# Designing a minibinder against a Bacillus Fe/B12-binding domain

A phenylalanine near the end of a helix stood out in this site, ringed by side chains from all around the starting minibinder's helical bundle. It belonged to the target, an Fe/B12 periplasmic-binding domain-containing protein from Bacillus.

Target: MKSFKENTEMLAKIFGKEDAAKKEIAAVEKDVKALNEKATKSDKKGLVILVNDGQVSAYGPQSRFGIIHDVFGVTPVDPEIKADTHGNKFSFEYILEKNPDYLFVIDRGVVAGGKSSAKQVVENELVSKTNAVKNNNVVYLDANYWYLSAGGLESVSAMVKEVSKGLK

Starting binder: SSLSSSNLSREERERLAIEFFDKQARKYEEKGLPREEYYEKFSFNFGIAIKYDPEIARKALENILRKYDDEIGSIARSAFEEAERRNQ

Computed backbone of the complex, before any changes:
């Protein structure tokens, strides 16, 4: 969030769009604050996964997709996941062992020219036993926003709305 | 404040935009961070620049393509094209 704000402010200054950027930043910050308050009130814990061709990588705080925990305030089911750009490869047994209440799913195959495999992962015998799947708390994140990040602050706004809608 | 940001000529805005994106490309060369991280940074920042002035944003891309190797150039071009599509 800080990096997004700083870059937006710098570019807005170059282009003489400071007032427009200030309004956009304020609107995003307001939505982030509301999401953070909603997420931190919950005792539920989340896991962020990237799915690629049926394989799963998990992401924790301060990782590539860590904004869900670091800024949006979703409590990680496993705060010890290494802060690695590529995440760590994990088994379906790991996902069941941690038993997240929310499962946030980014399907790389959808945007990288491969086949979608998120449903295969969620319907897996082990993953389907998690609280997240049992309680219909699987949040499918739009890989165009989360993996590609195109569109500046509009991508951040869309990310906030997706997560907020997913938190019940 | 250099309230001068509102007084900048188009040529000055173009030069500063070119410099902004050039610094990102230089950081890629210097630090060698993962390709995906620089793709994300280029995509986000080009999305903003294209929204404000697509012609100047394209000149910033052209500078990168001229100065940097094919790997950095391909990342910046791919990011720009995706950001351009999103702003339509």
């Amino acid at each position: 969030m800080k990096s997004f704000k700083e870059n937006t402010e710098m570019l807005a200054k170059i282009f003489g769009k400071e007032d427009a950027a200030k309004k956009e930043i304020a609107a995003v910050e307001k939505d982030v604050k509301a999401l953070n308050e909603k997420a931190t009130k919950s005792d539920k814990k989340g896991l962020v996964i990237l799915v690629n061709d049926g394989q799963v990588s998990a992401y924790g705080p301060q990782s590539r997709f860590g904004i869900i925990h670091d800024v949006f305030g979703v409590t990680p089911v496993d705060p010890e996941i290494k802060a690695d750009t590529h995440g760590n490869k994990f088994s379906f047994e790991y996902i069941l062992e941690k038993n997240p209440d929310y499962l946030f799913v980014i399907d790389r195959g959808v945007v990288a020219g491969g086949k979608s495999s998120a449903k295969q992962v969620v319907e897996n015998e082990l993953v389907s036993k998690t609280n997240a799947v049992k309680n219909n708390n699987v949040v499918y994140l739009d890989a165009n926003y989360w993996y590609l990040s195109a569109g500046g602050l509009e991508s951040v706004s869309a990310m906030v709305k997706e997560v907020s809608k997913g938190l019940k | 404040s250099s309230l001068s940001s509102s007084n900048l000529s188009r040529e000055e805005r173009e030069r500063l935009a070119i410099e902004f994106f050039d610094k990102q490309a230089r950081k890629y060369e210097e630090k060698g961070l993962p390709r995906e991280e620089y793709y994300e940074k280029f995509s986000f920042n080009f999305g903003i620049a294209i929204k404000y002035d697509p012609e100047i944003a394209r000149k910033a891309l052209e500078n990168i393509l001229r100065k940097y190797d094919d790997e950095i150039g391909s990342i910046a071009r791919s990011a720009f094209e995706e950001a351009e599509r999103r702003n339509q």

Structures and outcomes alike were computed, and none was confirmed by experiment. Each round mutated the binder and was compared with the incumbent, the best design up to then.

## The helical face around target F15

Round 1 made F20K and F44K, and predicted affinity fell. In binder helix 1, F20 had covered target N7, M10, L11 and I14, whereas lysine kept only M10 and I14. In helix 2, F44 had rested against target F4, G152 and L153, but its replacement reached only G151. These largely nonpolar patches probably suited rings better than charges.

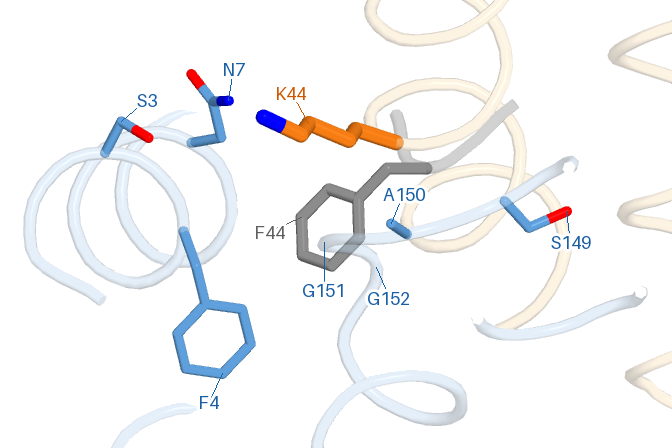
F44K near target F4, G151 and G152, with the old side chain gray, the new one orange and target residues blue. These views use one predicted model apiece and draw its polar contacts as dashes; the description keeps to bonds found in a majority of the models.

Round 2 paired R13F with I48K, for a large predicted loss. R13, in helix 1, had hydrogen-bonded to the backbone of target I14 and F15, while I48, in helix 2, had contacted target T8 and L11. The variant could not be placed reliably, so neither mutation's role could be traced.

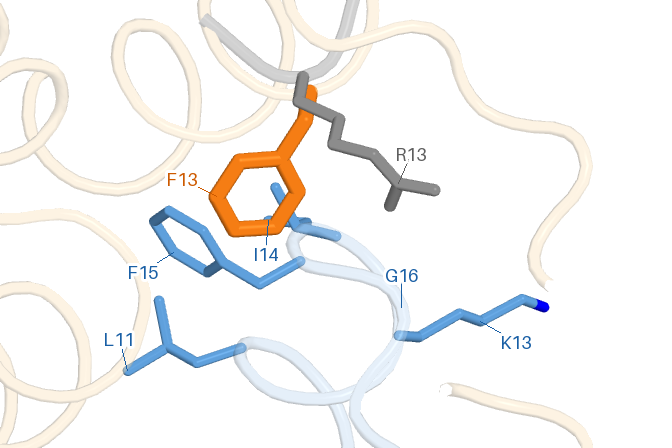
R13F near target I14 and F15, with the variant laid onto the earlier design's pose.

## Helix 2 and the loop around target S149

The predicted effect of round 3, which combined R13N, E40Q and F44L, was negative. N13 lost the arginine's backbone hydrogen bonds. Q40 gave up a salt bridge to target R64 and a hydrogen bond to S149, and L44 retained only target F4. With all three positions losing contacts, none could be singled out.

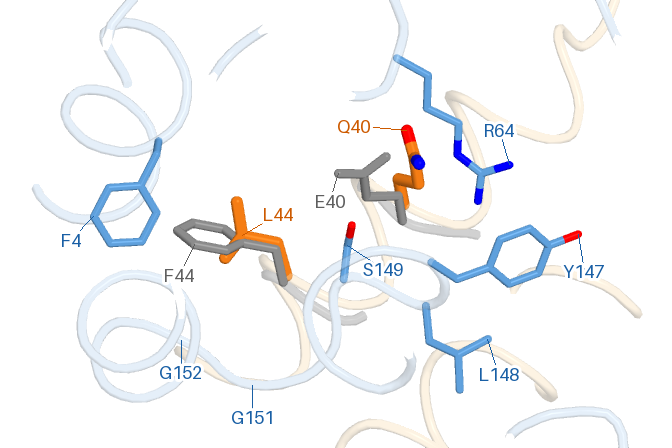
F44L and E40Q near target F4, R64 and S149.

With A17P and S43Q in round 4, predicted affinity fell sharply. P17 added target I14 to alanine's contact with F15, but proline lacks a backbone amide hydrogen and may have distorted helix 1. S43 had hydrogen-bonded to the backbone of target L148 and touched A150; the longer glutamine merely grazed S149.

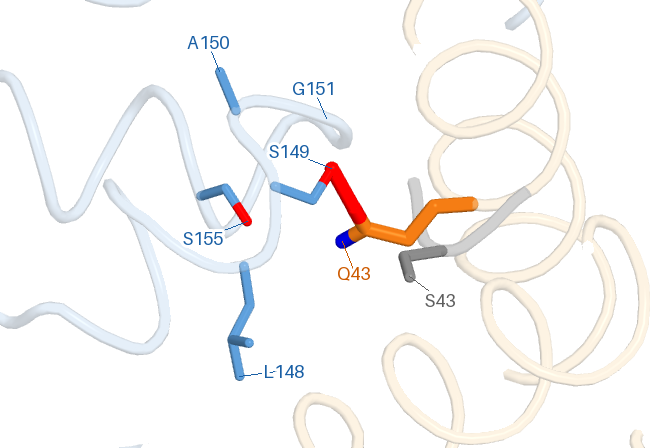
S43Q beside target L148, S149 and A150.

Round 5 introduced I48T and R86W, a predicted gain. T48 kept target L11 and let go of T8. In helix 4, R86 had contacted target N144, Y145 and A150, hydrogen-bonding to the N144 backbone. Tryptophan instead spread across Y145, A150, G151 and E154, with a hydrogen bond to E154. Its broad ring and donor NH plausibly suited this mixed surface, though neither mutation was tested alone. Both entered the incumbent.

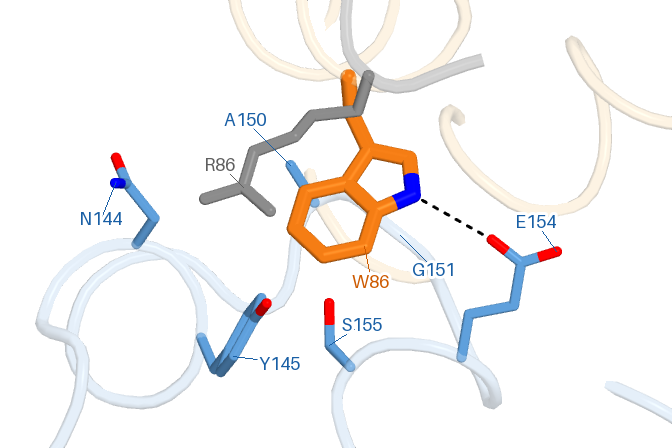
R86W among target Y145, A150, G151 and E154.

## Helix 1 beside target I14

R13M, in round 6, was predicted to be harmless. Methionine kept target F15 but lost I14 and its backbone hydrogen bond, while binder L8 moved against I14. The arginine's charge and hydrogen bond thus seemed dispensable. The incumbent retained R13.

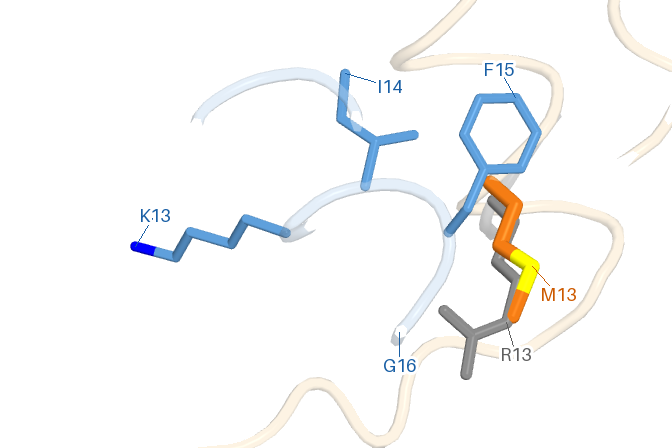
R13M beside target I14 and F15.

Round 7 tried L16E, which left predicted affinity about level. Glutamate touched target I14 as leucine had, suggesting an edge position where a charge could stay solvated. It was not adopted.

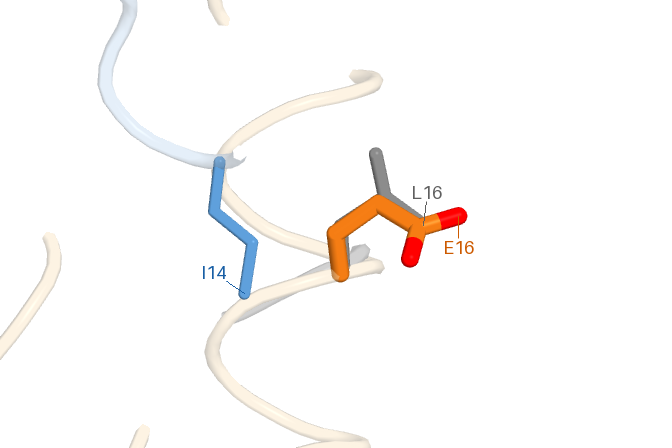
L16E next to target I14.

## The rim from target W146 to G151

Round 8 tested E40Q alone, and predicted affinity rose. In this incumbent, E40 no longer bridged to target R64 and only brushed F4, L148 and S149. Glutamine lay against Y147 and L148 and hydrogen-bonded to S149 and the W146 backbone. An amide can donate to a backbone carbonyl, which a carboxylate cannot, and that probably helped. Q40 was carried forward, despite having figured in round 3's loss with different partners on an earlier design.

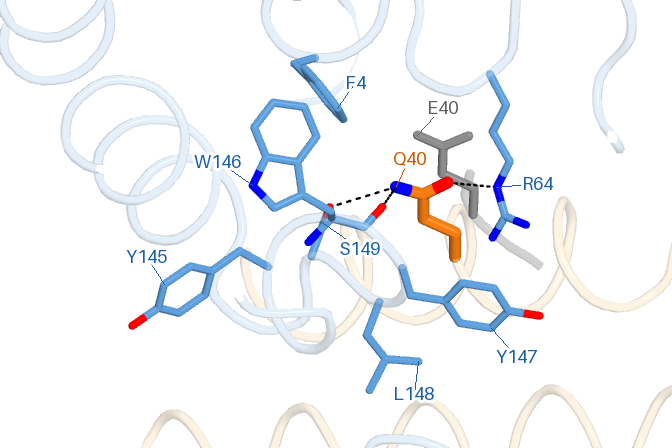
E40Q beside target W146, Y147, L148 and S149.

Round 9 brought N45V, G47N and E82D, together expected to enhance affinity. In helix 2, V45 preserved asparagine's contacts with target N7 and L11, using a less polar surface. Where glycine had hardly reached target A150, N47 contacted A150 and G151 and hydrogen-bonded to the G151 backbone, as binder K51 now did too. D82, in helix 4, lost the contact with target L148. Better pairing with the loop backbone was a plausible cause, but the credit could not be divided. All three were kept.

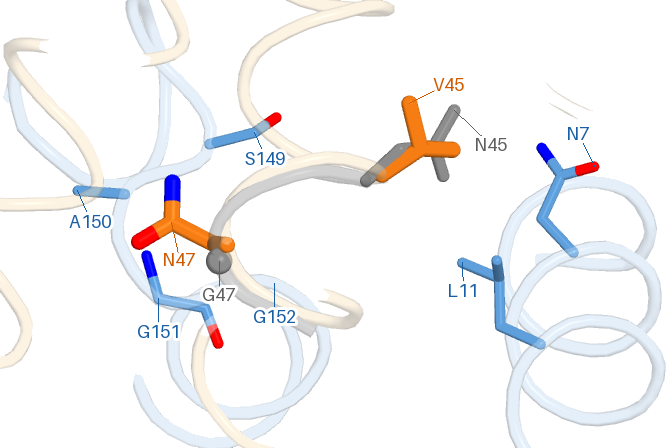
N45V and G47N near target N7, L11, A150 and G151.

V45M, N47G and W86A, in round 10, produced a predicted loss. M45 held target N7 but not L11. G47 surrendered the hydrogen bond to target G151, and A86 touched only A150, leaving N144, Y145 and E154. The result supported the previous side chains as a group.

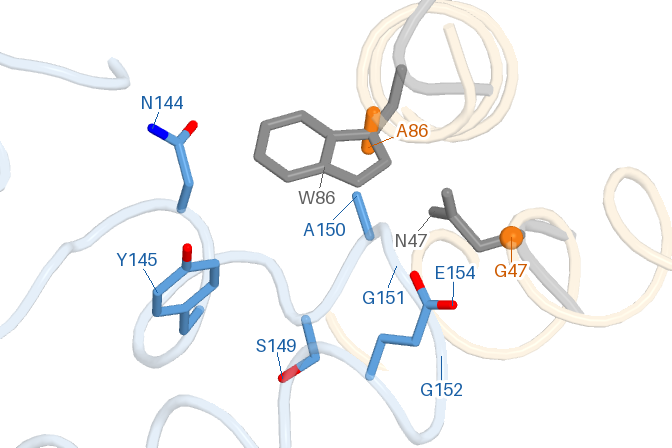
W86A and N47G near target Y145, A150, G151 and E154.

## The nonpolar patches at target F15 and F4

Round 11 made R13W, which was predicted to be very harmful. Arginine's contacts with target I14 and F15 gave way to a complex with no dependable pose, so new contacts could not explain the result. Since methionine had been tolerated and phenylalanine had accompanied another large loss, a rigid ring may have fitted poorly here.

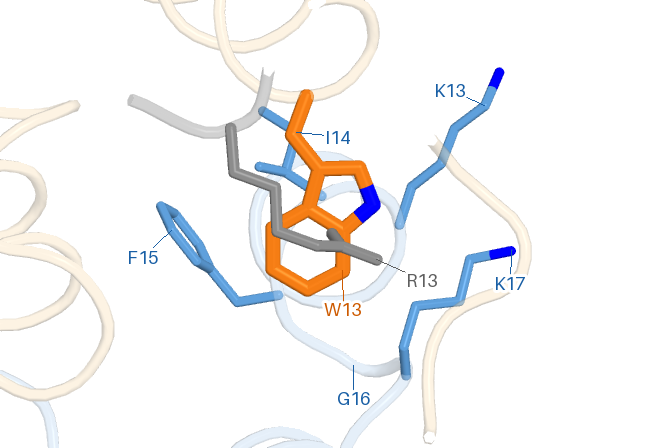
R13W near target I14, F15 and G16.

Predicted affinity dropped steeply in round 12, with F44M and Y52K. M44 kept target S149, G152 and L153 but lost F4. Y52, in helix 2, had spanned target L11, A12, F15 and K17, of which lysine retained only F15. Either missing ring could have mattered.

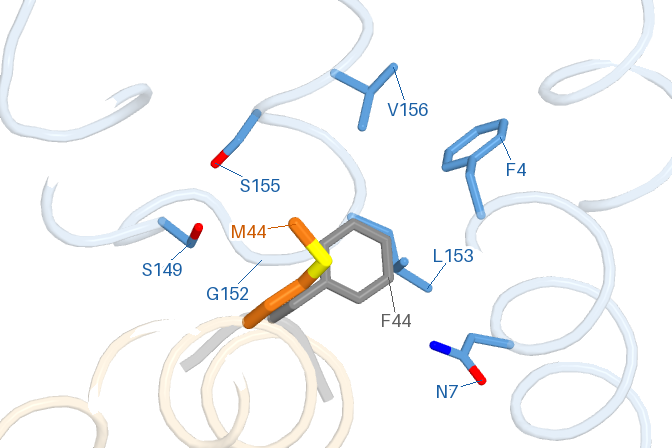
F44M among target F4, S149, G152 and L153.

Round 13 combined L3N and F44Y, with a roughly neutral predicted effect. The binder's loop position 3 went from skimming target E18 to no lasting contact. Y44 preserved phenylalanine's contacts, added target N7, and hydrogen-bonded to T8 and the F4 backbone. Those bonds may only have repaid the cost of taking a hydroxyl out of water. The incumbent stood.

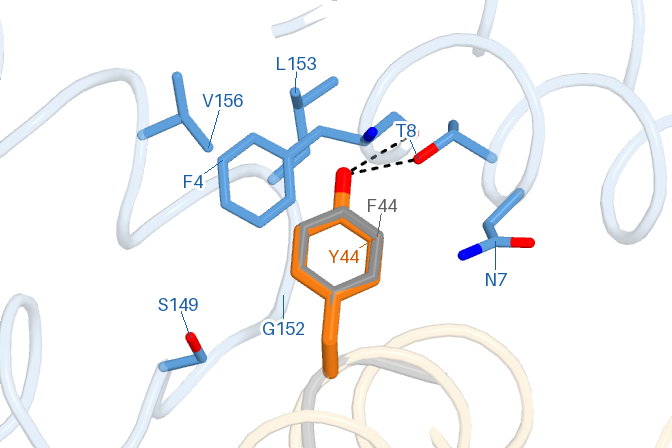
F44Y among target F4, N7, T8 and L153.

## The surfaces at target L11 and R64

In round 14, F20Q and N47L gave a large predicted loss. Like lysine before it, Q20 kept target M10 and I14 but lost N7 and L11. L47, whose side chain cannot hydrogen-bond, left target A150 and G151 and only grazed L148 and S149. Both surfaces appeared to have lost matching chemistry.

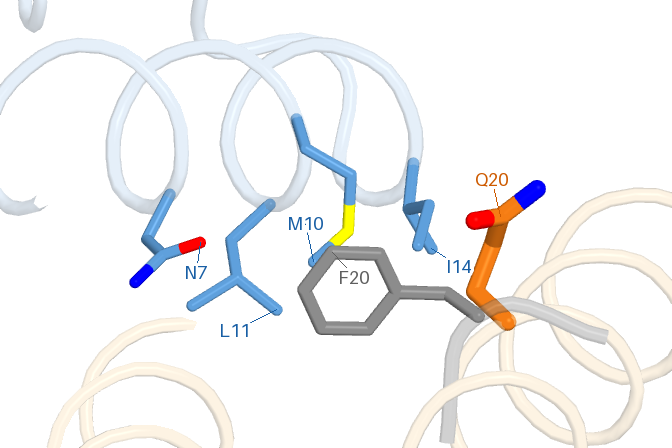
F20Q facing target N7, M10, L11 and I14.

L3S, A17V and F20L, in round 15, were expected to reduce affinity greatly. S3 stayed marginal beside target E18, and V17 added target I14 to F15. L20 held target M10 and L11 but lost N7 and I14. Hydrophobicity alone may not have replaced the ring's reach, although valine, which is less favorable in helices, could also have contributed.

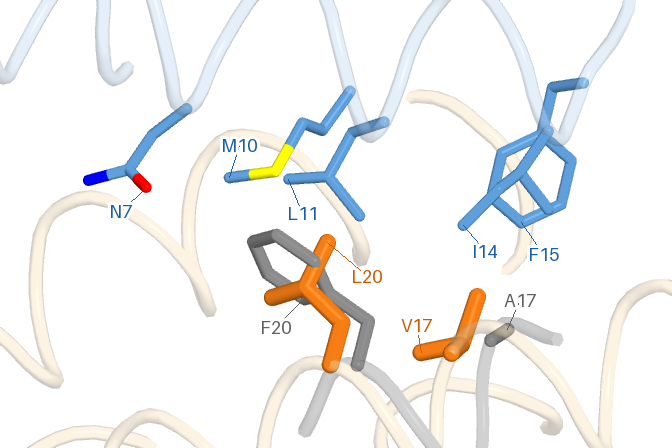
F20L and A17V along target M10, L11, I14 and F15.

Round 16 made Q24T, E36L and Q40R, and the predicted effect was strongly negative. T24, in helix 1, lost a faint contact with target N7. L36, in helix 2, touched target R64 and Y147 but forfeited glutamate's salt bridge to R108. R40 hydrogen-bonded to the backbone of target R64 and W146 but lost L148 and S149. Removing an acid and adding a base near the target's arginines was probably unfavorable.

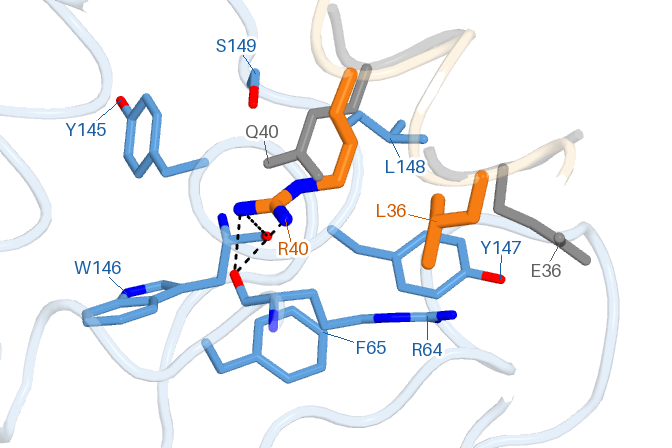
Q40R and E36L near target R64, W146 and Y147.

## The whole interface

The round 9 design was the best overall, carrying E40Q, N45V, G47N, T48 in place of I48, E82D and R86W. Its interface was modelled with confidence, and its predicted affinity was far above the starting binder's.

Final binder: SSLSSSNLSREERERLAIEFFDKQARKYEEKGLPREEYYQKFSFVFNTAIKYDPEIARKALENILRKYDDEIGSIARSAFEDAERWNQ

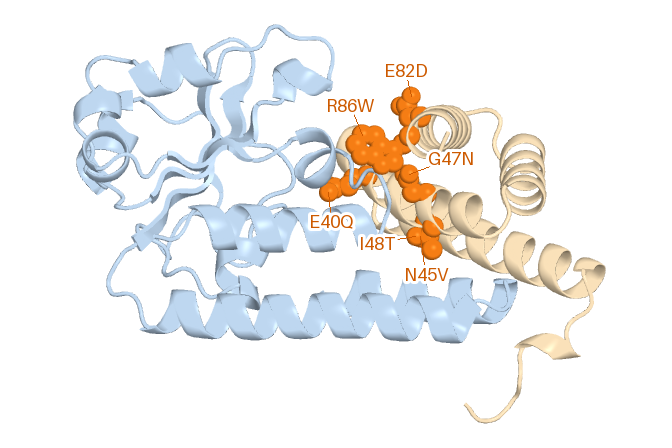
The final complex, with the target pale blue, the binder pale orange and side chains that differ from the start as orange spheres.

The predictions favored aromatic cover for the target's nonpolar surfaces: binder F20 across M10, L11 and I14, phenylalanine or tyrosine at 44 against F4 and L153, and Y52 over L11 and F15. Along the target's W146 to G151 stretch, they favored neutral hydrogen-bonding side chains, namely binder Q40, S43 and N47. Binder W86 covered target Y145 and hydrogen-bonded to E154, E36 paired with target R108, and the compact V45 and T48 met target L11.

Only Q40 improved the prediction in isolation, so the other preferences rested on combined mutations. Binder positions 13 and 16 tolerated methionine and glutamate respectively. The predictions argued against tryptophan at 13 and, less directly, against nonaromatic residues at 20, 44 or 52, proline at 17, lysine at 48, and added positive charge near the target's arginines.